Reshaping a nanobody against a DUF3599 protein

The target was a DUF3599 domain-containing protein from Flavonifractor. Its binding site spanned several strands and nearby loops, with a mix of hydrophobic, polar and charged side chains.

Target sequence: MNRTLLGTMLRRYGQSVTVTDCDGGQTDTRAFVQPILERGETDLQVHPTPLGTRRGDRYLYLGAAEVPLRAGDRVEGLGLTFRVQTAQPIPVGDAISHWWAILRVKGETEP

The binder began as this 120-residue nanobody: QVQLQESGGGSVQAGGSLRLSCVASGSISSIVITDWYRQAPGKQRELVAGISNNGNTIYGDFVKGRFTISRDNAKNTVYLQMDSLKPEDTAVYYCAALVQITPIQVDDYWGHGTQVTVSS

Predicted complex (target, then binder):
Amino acid sequence: MNRTLLGTMLRRYGQSVTVTDCDGGQTDTRAFVQPILERGETDLQVHPTPLGTRRGDRYLYLGAAEVPLRAGDRVEGLGLTFRVQTAQPIPVGDAISHWWAILRVKGETEP
Amino acid sequence: QVQLQESGGGSVQAGGSLRLSCVASGSISSIVITDWYRQAPGKQRELVAGISNNGNTIYGDFVKGRFTISRDNAKNTVYLQMDSLKPEDTAVYYCAALVQITPIQVDDYWGHGTQVTVSS
């Protein structure tokens, strides 16, 4: 496990997510997954879900440096299923600090 | 720091085509995704199509192959080609850009919208 500041914050404060790559490989990890709010809005945009709230379709993913993401990967967390639209590693100094991605909601997580 | 201007809207009969343009200016090198959304009166805004800086595209389910998003980097313009238009496509269409502000922050910018009207 990377001992970066963000890595520590992910362990303490991040959400549990499962990343599934195009080969079906699953990795359980910790990430910050946050809805992207429209500039100037006072209300969160959400879609109807079994949980009764509407959420926006765009989410920011900030995750562990050791868990790479690629466009098309599936992310499950927050009771939702997402697809990765774009992802990139973020370097700080000589190391990768975290993976950065934009997720799009594809539906509620099903058993 | 990003300004978006939509154009190309108008009135067309069902079955017709329109091409919308979204021209970006300002700090455009930080744009990671450009989207088209639409909103009809009394309805929620919905994603029509999006394109990332790497060229990955997505479409709303209702598009069903009728619309195509593309980008001309030389003109800093994202296009939405809309074919086989239906009255249900009548809405205001908005361009939105998602901008990477810092390694951990994003922000978005929205255009003012362009009206598309499809009549029977």
């Amino acid at each position: 496990m990377n001992r970066t500041l963000l890595g520590t914050m992910l362990r303490r404060y991040g959400q549990s997510v499962t990343v599934t790559d195009c080969d079906g490989g699953q990795t359980d990890t910790r990430a910050f997954v946050q809805p992207i709010l429209e500039r100037g809005e006072t209300d969160l945009q959400v879609h109807p879900t079994p949980l009764g709230t509407r959420r926006g379709d765009r989410y920011l993913y900030l995750g562990a440096a050791e868990v790479p993401l690629r466009a098309g990967d599936r992310v499950e967390g927050l009771g939702l299923t997402f697809r990765v639209q774009t992802a990139q590693p973020i370097p700080v100094g000589d190391a990768i600090s975290h993976w950065w991605a934009i997720l799009r909601v594809k539906g509620e997580t099903e058993p | 720091q990003v300004q978006l201007q939509e154009s190309g809207g108008g009135s067309v009969q069902a079955g017709g085509s329109l091409r919308l343009s979204c021209v970006a200016s300002g700090s455009i090198s930080s744009i990671v995704i450009t989207d088209w959304y639409r909103q009809a009166p009394g309805k929620q805004r919905e994603l029509v199509a999006g394109i990332s800086n790497n060229g990955n595209t997505i479409y709303g389910d209702f598009v069903k192959g009728r619309f195509t998003i593309s980008r001309d980097n030389a003109k800093n313009t994202v296009y939405l080609q809309m074919d086989s238009l239906k009255p249900e496509d009548t809405a205001v269409y908005y361009c939105a850009a998602l901008v990477q502000i810092t390694p951990i922050q994003v922000d978005d910018y929205w255009g003012h919208g362009t009206q598309v009207t499809v009549s029977s």

All structures and binding outcomes here were computed predictions, not measurements. Residues are numbered sequentially along each chain, not by an antibody scheme.

Of the nanobody's three binding loops, CDR3 initially lay across hydrophobic target residues including I36, L60, L62 and W100, while CDR1 and CDR2 met target Q85, T86 and R104. The framework also took part, with its R45 forming a salt bridge to target E38. This design was the first lead, and each new design was made from, and compared with, the current lead.

With D35Q+G50P+I58L, the complex was predicted to form far less readily. Binder D35 had formed a salt bridge with target R104, I58 had rested on target Q85 and R104, and G50 had grazed that same Q85. The variant could not be placed reliably. Losing the charge or forcing proline into CDR2 might each have hurt.

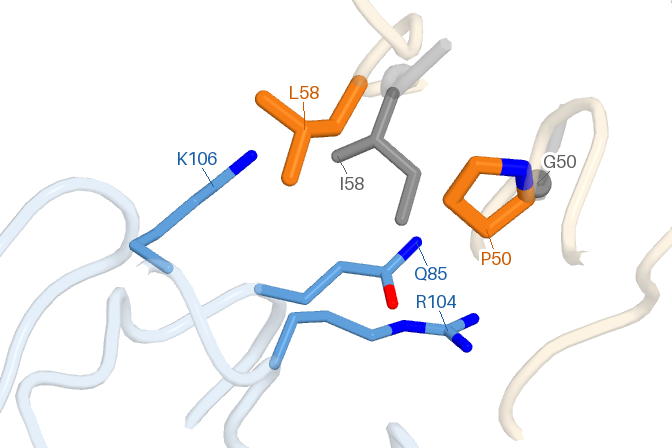
I58L and G50P, overlaid on the earlier pose near target Q85, R104 and K106, with old side chains gray, new ones orange and target residues blue. Only one of the repeated predictions is pictured each time, with dashes for its possible hydrogen bonds; some don't hold up in repeat predictions, and the text doesn't count them.

The binder with Q100P was a far weaker predicted hit than the current lead. In CDR3, Q100 had hydrogen-bonded to target Q88 and leaned on target W100. No dependable pose emerged, but proline cannot make that side-chain bond and may also have distorted the loop.

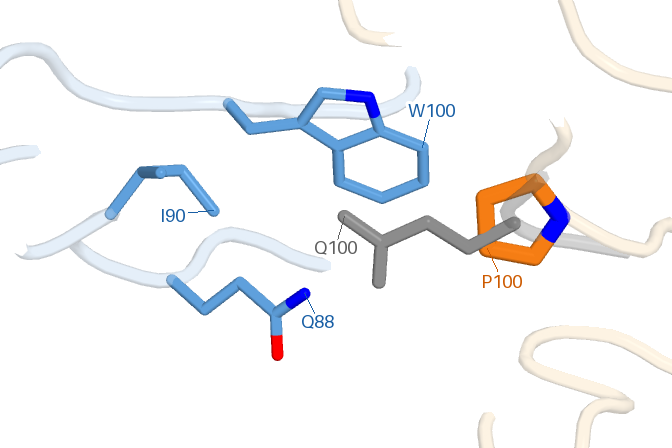
Q100P beside target Q88, I90 and W100.

Predicted affinity for I33F+D108E was severely compromised. I33 in CDR1 had fitted against target Q85, T86 and I102, while D108 in CDR3 had paired with target R58 and hydrogen-bonded to the backbone of target R39. Both replacements were larger and may have fitted poorly, although the variant's position was too uncertain to tell.

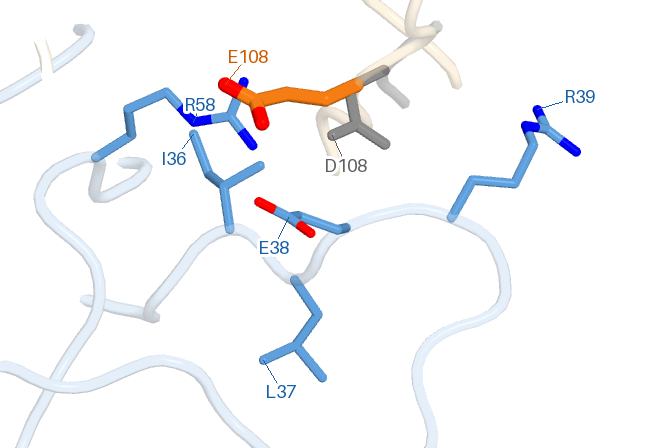
D108E, overlaid on the earlier pose near target E38, R39 and R58.

The S52G+N53G+I58T variant was expected to bind far less tightly than the current lead. In CDR2, S52 and, marginally, N53 had touched target T86, and I58 had covered target Q85 and R104. No trustworthy arrangement was found. Smaller side chains and a more flexible loop were plausible causes.

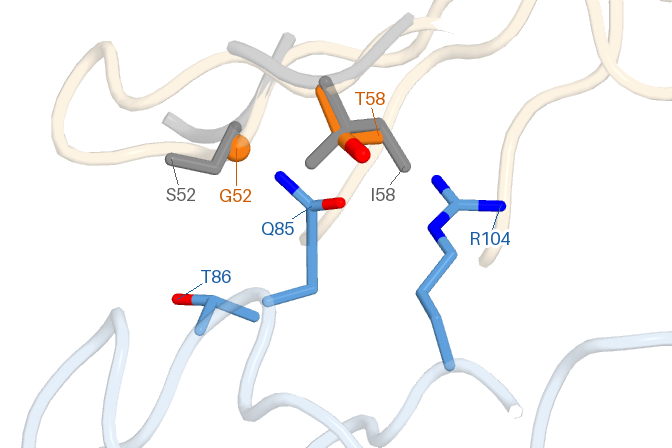
I58T and S52G near target Q85, T86 and R104.

S52D made the binder stickier toward the target in the prediction, and this design became the current lead. Serine had simply rested against target T86, whereas aspartate also hydrogen-bonded to it. Nearby, binder D35 gained a hydrogen bond to target Q85 and binder N56 reached target A71, though binder I33 left target I102. A carboxylate is a good hydrogen-bond acceptor, which probably suited this polar patch.

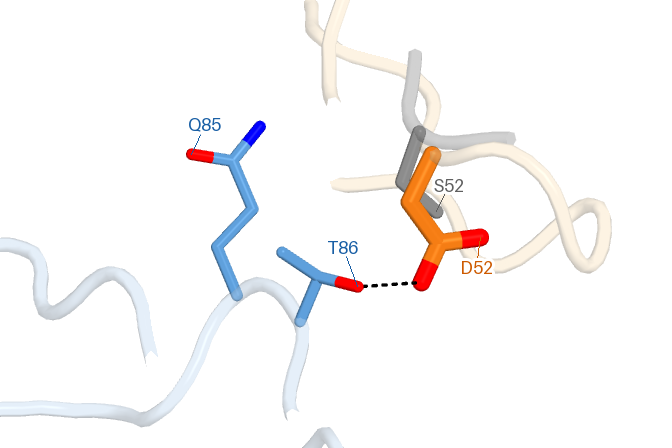
S52D beside target Q85 and T86.

When the binder underwent D52Q, its complex was predicted to form far less readily. Aspartate's hydrogen bond to target T86 gave way to no clear binding mode. Glutamine is longer and uncharged, so polarity alone was apparently not enough here.

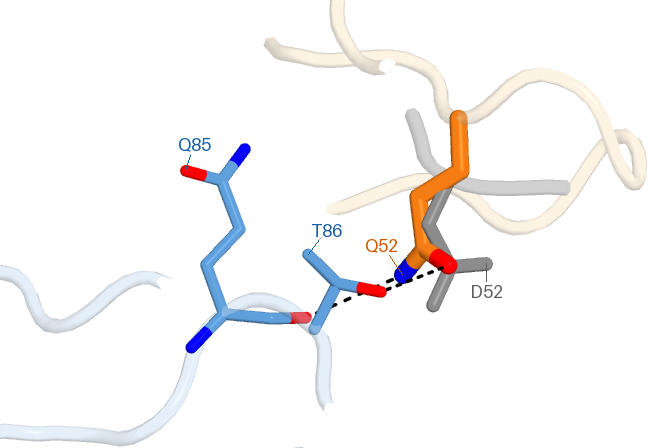
D52Q beside target Q85 and T86.

The design with L98I+I104E+V106L was modelled as a far weaker hit. These CDR3 positions had covered a hydrophobic patch formed by target I36, L62, W100 and I102. The variant had no reliable pose. Burying glutamate there would be costly, but the two changes of shape could also have contributed.

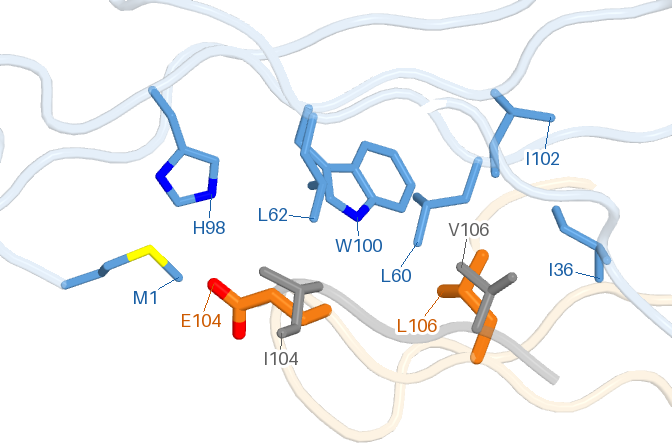
V106L and I104E near target I36, L60, L62 and W100.

Computed affinity for P103L was essentially unaltered, and the substitution was not kept. Like proline, leucine at this CDR3 position touched target I90. It also lay against target H98, and its backbone hydrogen-bonded to target W100. Binder Y37 lost its bond to target D57, so gains and losses may have cancelled.

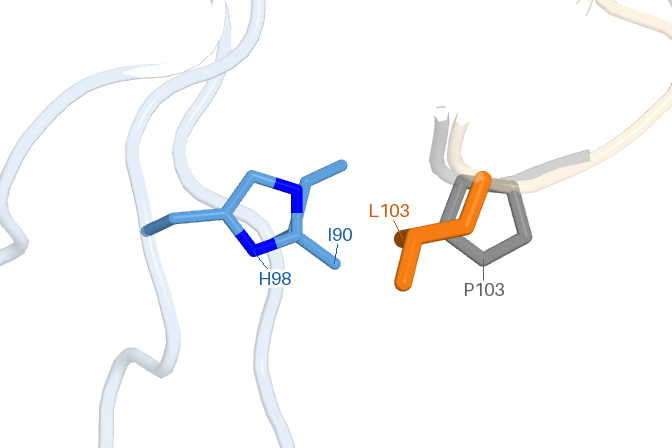
P103L beside target I90 and H98.

The Q100K+D107Q variant was predicted to bind more tightly and became the current lead. Binder K100 preserved glutamine's hydrogen bond to target Q88 and its packing on target W100, as lysine's long stem and polar tip allow. Binder Q107 exchanged a salt bridge with target R39 for a hydrogen bond. These similar contacts did not explain the gain, and neither substitution could be credited alone.

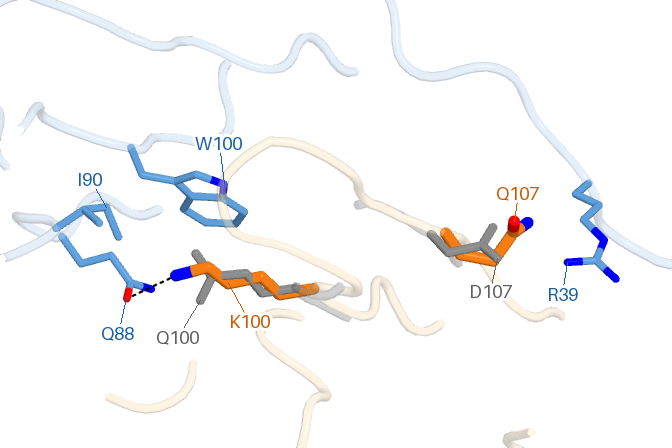
Q100K and D107Q near target R39, Q88, I90 and W100.

I104S+V106S left the modelled binder far less sticky. Binder I104 had rested on target L62, and V106 on target I36 and W100, but the serines hardly reached the surface. The binder shifted, losing hydrogen bonds to target Q88 and R39. Small polar side chains probably could not cover this hydrophobic patch.

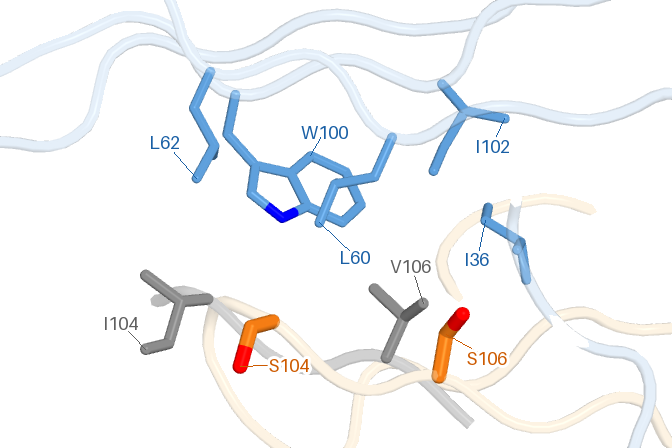
V106S and I104S near target I36, L60, L62 and W100.

With D35S+G50Q, the complex was expected to form far less readily. Binder S35 kept neither the salt bridge to target R104 nor the hydrogen bond to target Q85. Although binder Q50 bonded to Q85 instead, the pose moved and the framework's salt bridge to target E38 broke. Both lost charge and added bulk were possible causes.

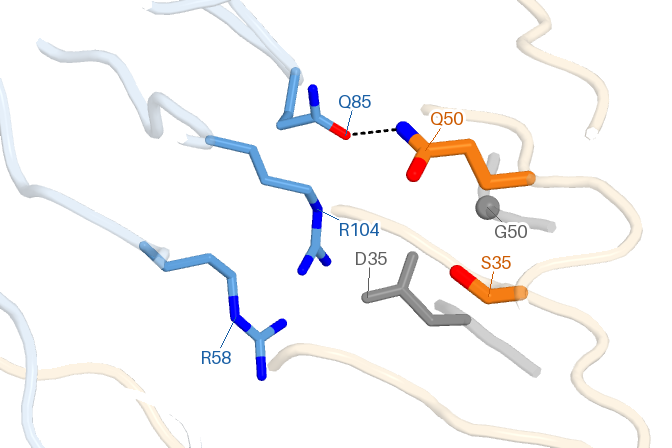
D35S and G50Q near target R58, Q85 and R104.

The binder with I33T+I58T+Q107D was a weaker predicted hit. Its T33 still met target Q85 and T86, and its D107 restored the salt bridge to target R39. Its T58, however, lost target R104 and only brushed Q85. That reduced packing was a plausible cost, though it was not tested separately.

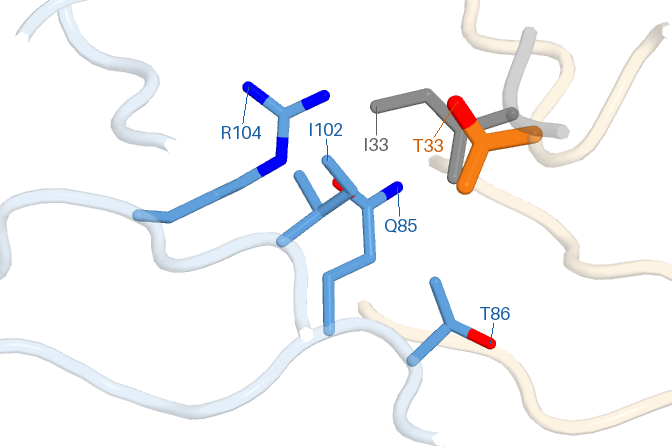
I33T near target Q85, T86, I102 and R104.

Predicted affinity for I104V+Q105D was about the same, so the current lead stayed. Despite a shift in pose, binder V104 retained isoleucine's contact with target L62, and position 105 still only skimmed target L60. A smaller hydrophobic side chain seemed sufficient at 104.

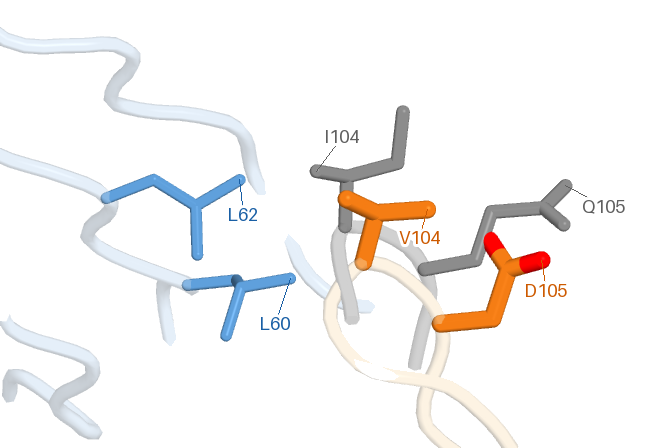
I104V and Q105D beside target L60 and L62.

The G50N+I104R variant was computed to bind far less tightly. Binder N50 gained a hydrogen bond to target Q85, but the new arginine scarcely met target L62, where isoleucine had packed. The binder moved and again lost its salt bridge to target E38. Charge at 104 and replacement of G50 had each accompanied earlier losses, though never in isolation.

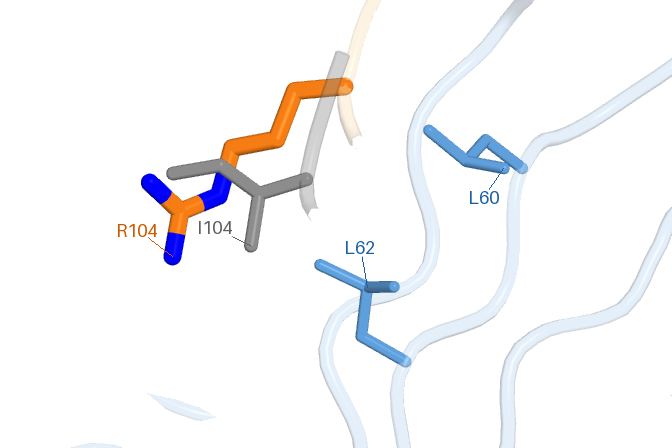
I104R beside target L60 and L62.

The reversion D52S rendered the binder less sticky in the prediction. Serine still touched target T86 but made no hydrogen bond to it, and the links from binder D35 to target Q85 and from binder N56 to target A71 disappeared. This mirrored S52D, suggesting that aspartate also helped position its neighbours.

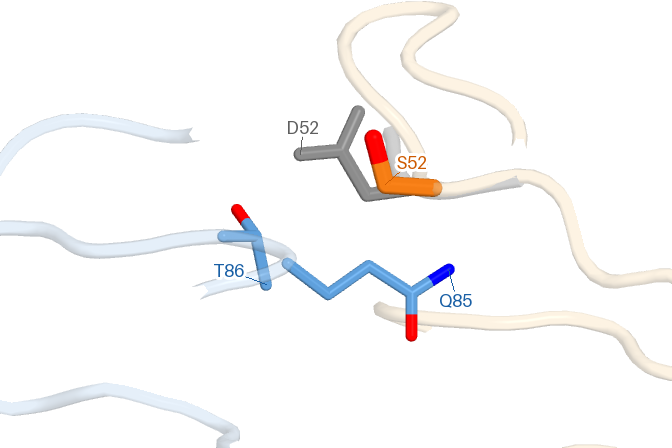
D52S beside target Q85 and T86.

After D35E+V106M, the complex was predicted to form about as readily, and the pair was not kept. The longer binder E35 held target Q85 and R104 while adding salt bridges to target R55 and R58. Binder M106 covered target I36 and W100 as valine had. The shifted pose gave up packing on target L62 and hydrogen bonds to target Q88 and R39, perhaps offsetting the new charge pairs.

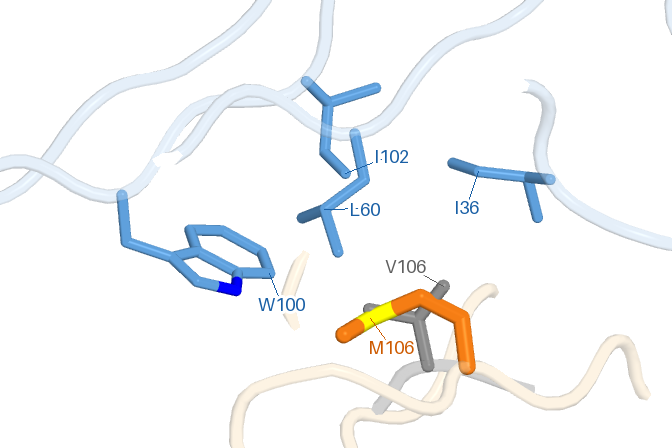
V106M near target I36, L60, W100 and I102.

The design with I33L+I58E+V106F was modelled as a weaker hit. Binder L33 added target I102 to its contacts, F106 added target L60 and I102, and E58 formed salt bridges with target R83, R104 and K106. However, the binder moved, its D108 approached the like-charged target E38, and its R45 lost that partner. Local gains apparently came at the expense of the overall fit.

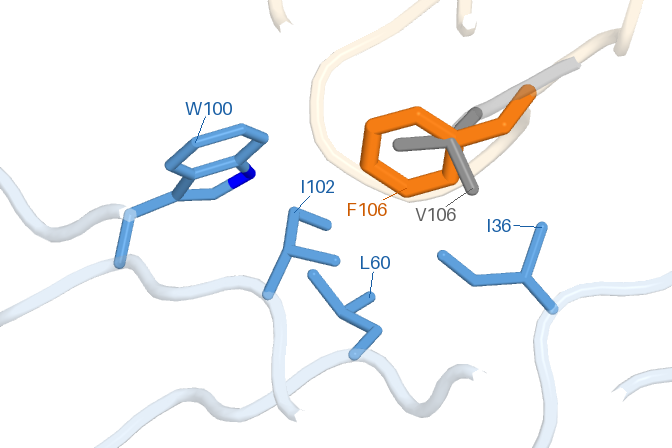
V106F near target I36, L60, W100 and I102.

Predicted affinity for I33V+N56Y+Q105D improved, making this design the current lead. Binder V33 kept target Q85 and T86. In CDR2, Y56 spread over target A71, G72 and Q85, where asparagine had met only A71. As the pose adjusted, binder D105 made a backbone hydrogen bond to target W100, and binder P103 lost one. The broad tyrosine ring may have helped, particularly as Q105D had appeared in a neutral design, but its effect was not isolated.

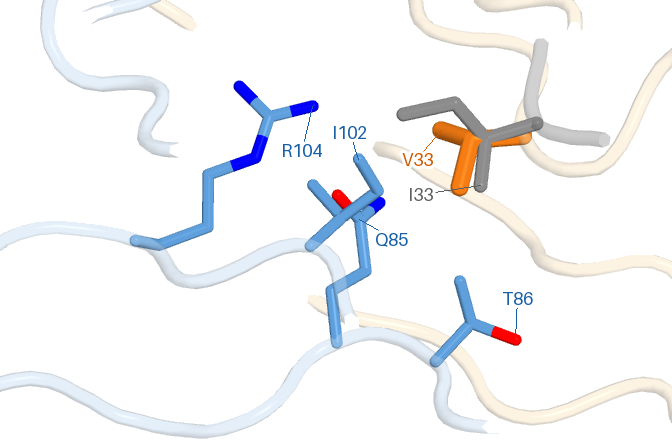
I33V near target Q85, T86, I102 and R104.

That design was the best overall, carrying I33V+S52D+N56Y+Q100K+Q105D+D107Q. It had a confidently modelled interface and was predicted to bind far better than the starting nanobody.

Final sequence: QVQLQESGGGSVQAGGSLRLSCVASGSISSIVVTDWYRQAPGKQRELVAGIDNNGYTIYGDFVKGRFTISRDNAKNTVYLQMDSLKPEDTAVYYCAALVKITPIDVQDYWGHGTQVTVSS

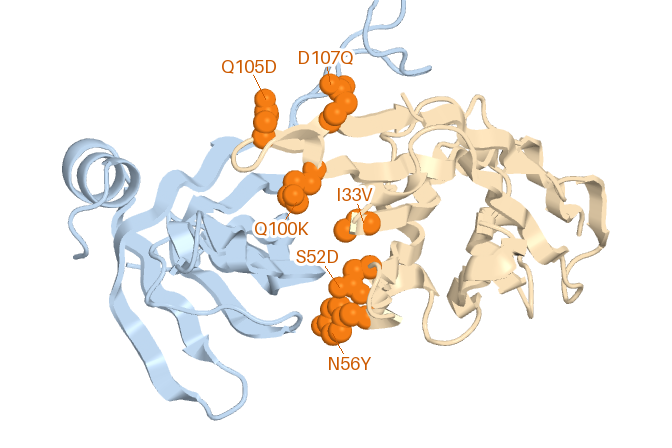
The final complex, with the target pale blue, the binder pale orange and side chains that differ from the start as orange spheres.

Against this target, the predictions favored a CDR3 that laid hydrophobic side chains, L98, I104 and V106, over target I36, L60, L62, W100 and I102. Beside them, binder K100 lay along target Q88, I90 and W100, and binder D108 paired with target R58. On the polar side, they favored an acid at binder 35 for target R104, aspartate at 52 for target T86, and aliphatic side chains at 33 and 58, possibly helped by tyrosine at 56. Aspartate at 52 had the most direct support. Framework Y37, R45 and W110 completed the interface around target D57, R104 and E38.

The predictions disfavored proline at binder 100 and glutamine at 52. On the less certain evidence of combined substitutions, they also argued against replacing G50, removing the charge at 35, or putting polar side chains at 104 and 106. Extra salt bridges brought no predicted benefit in designs that gave up established contacts elsewhere.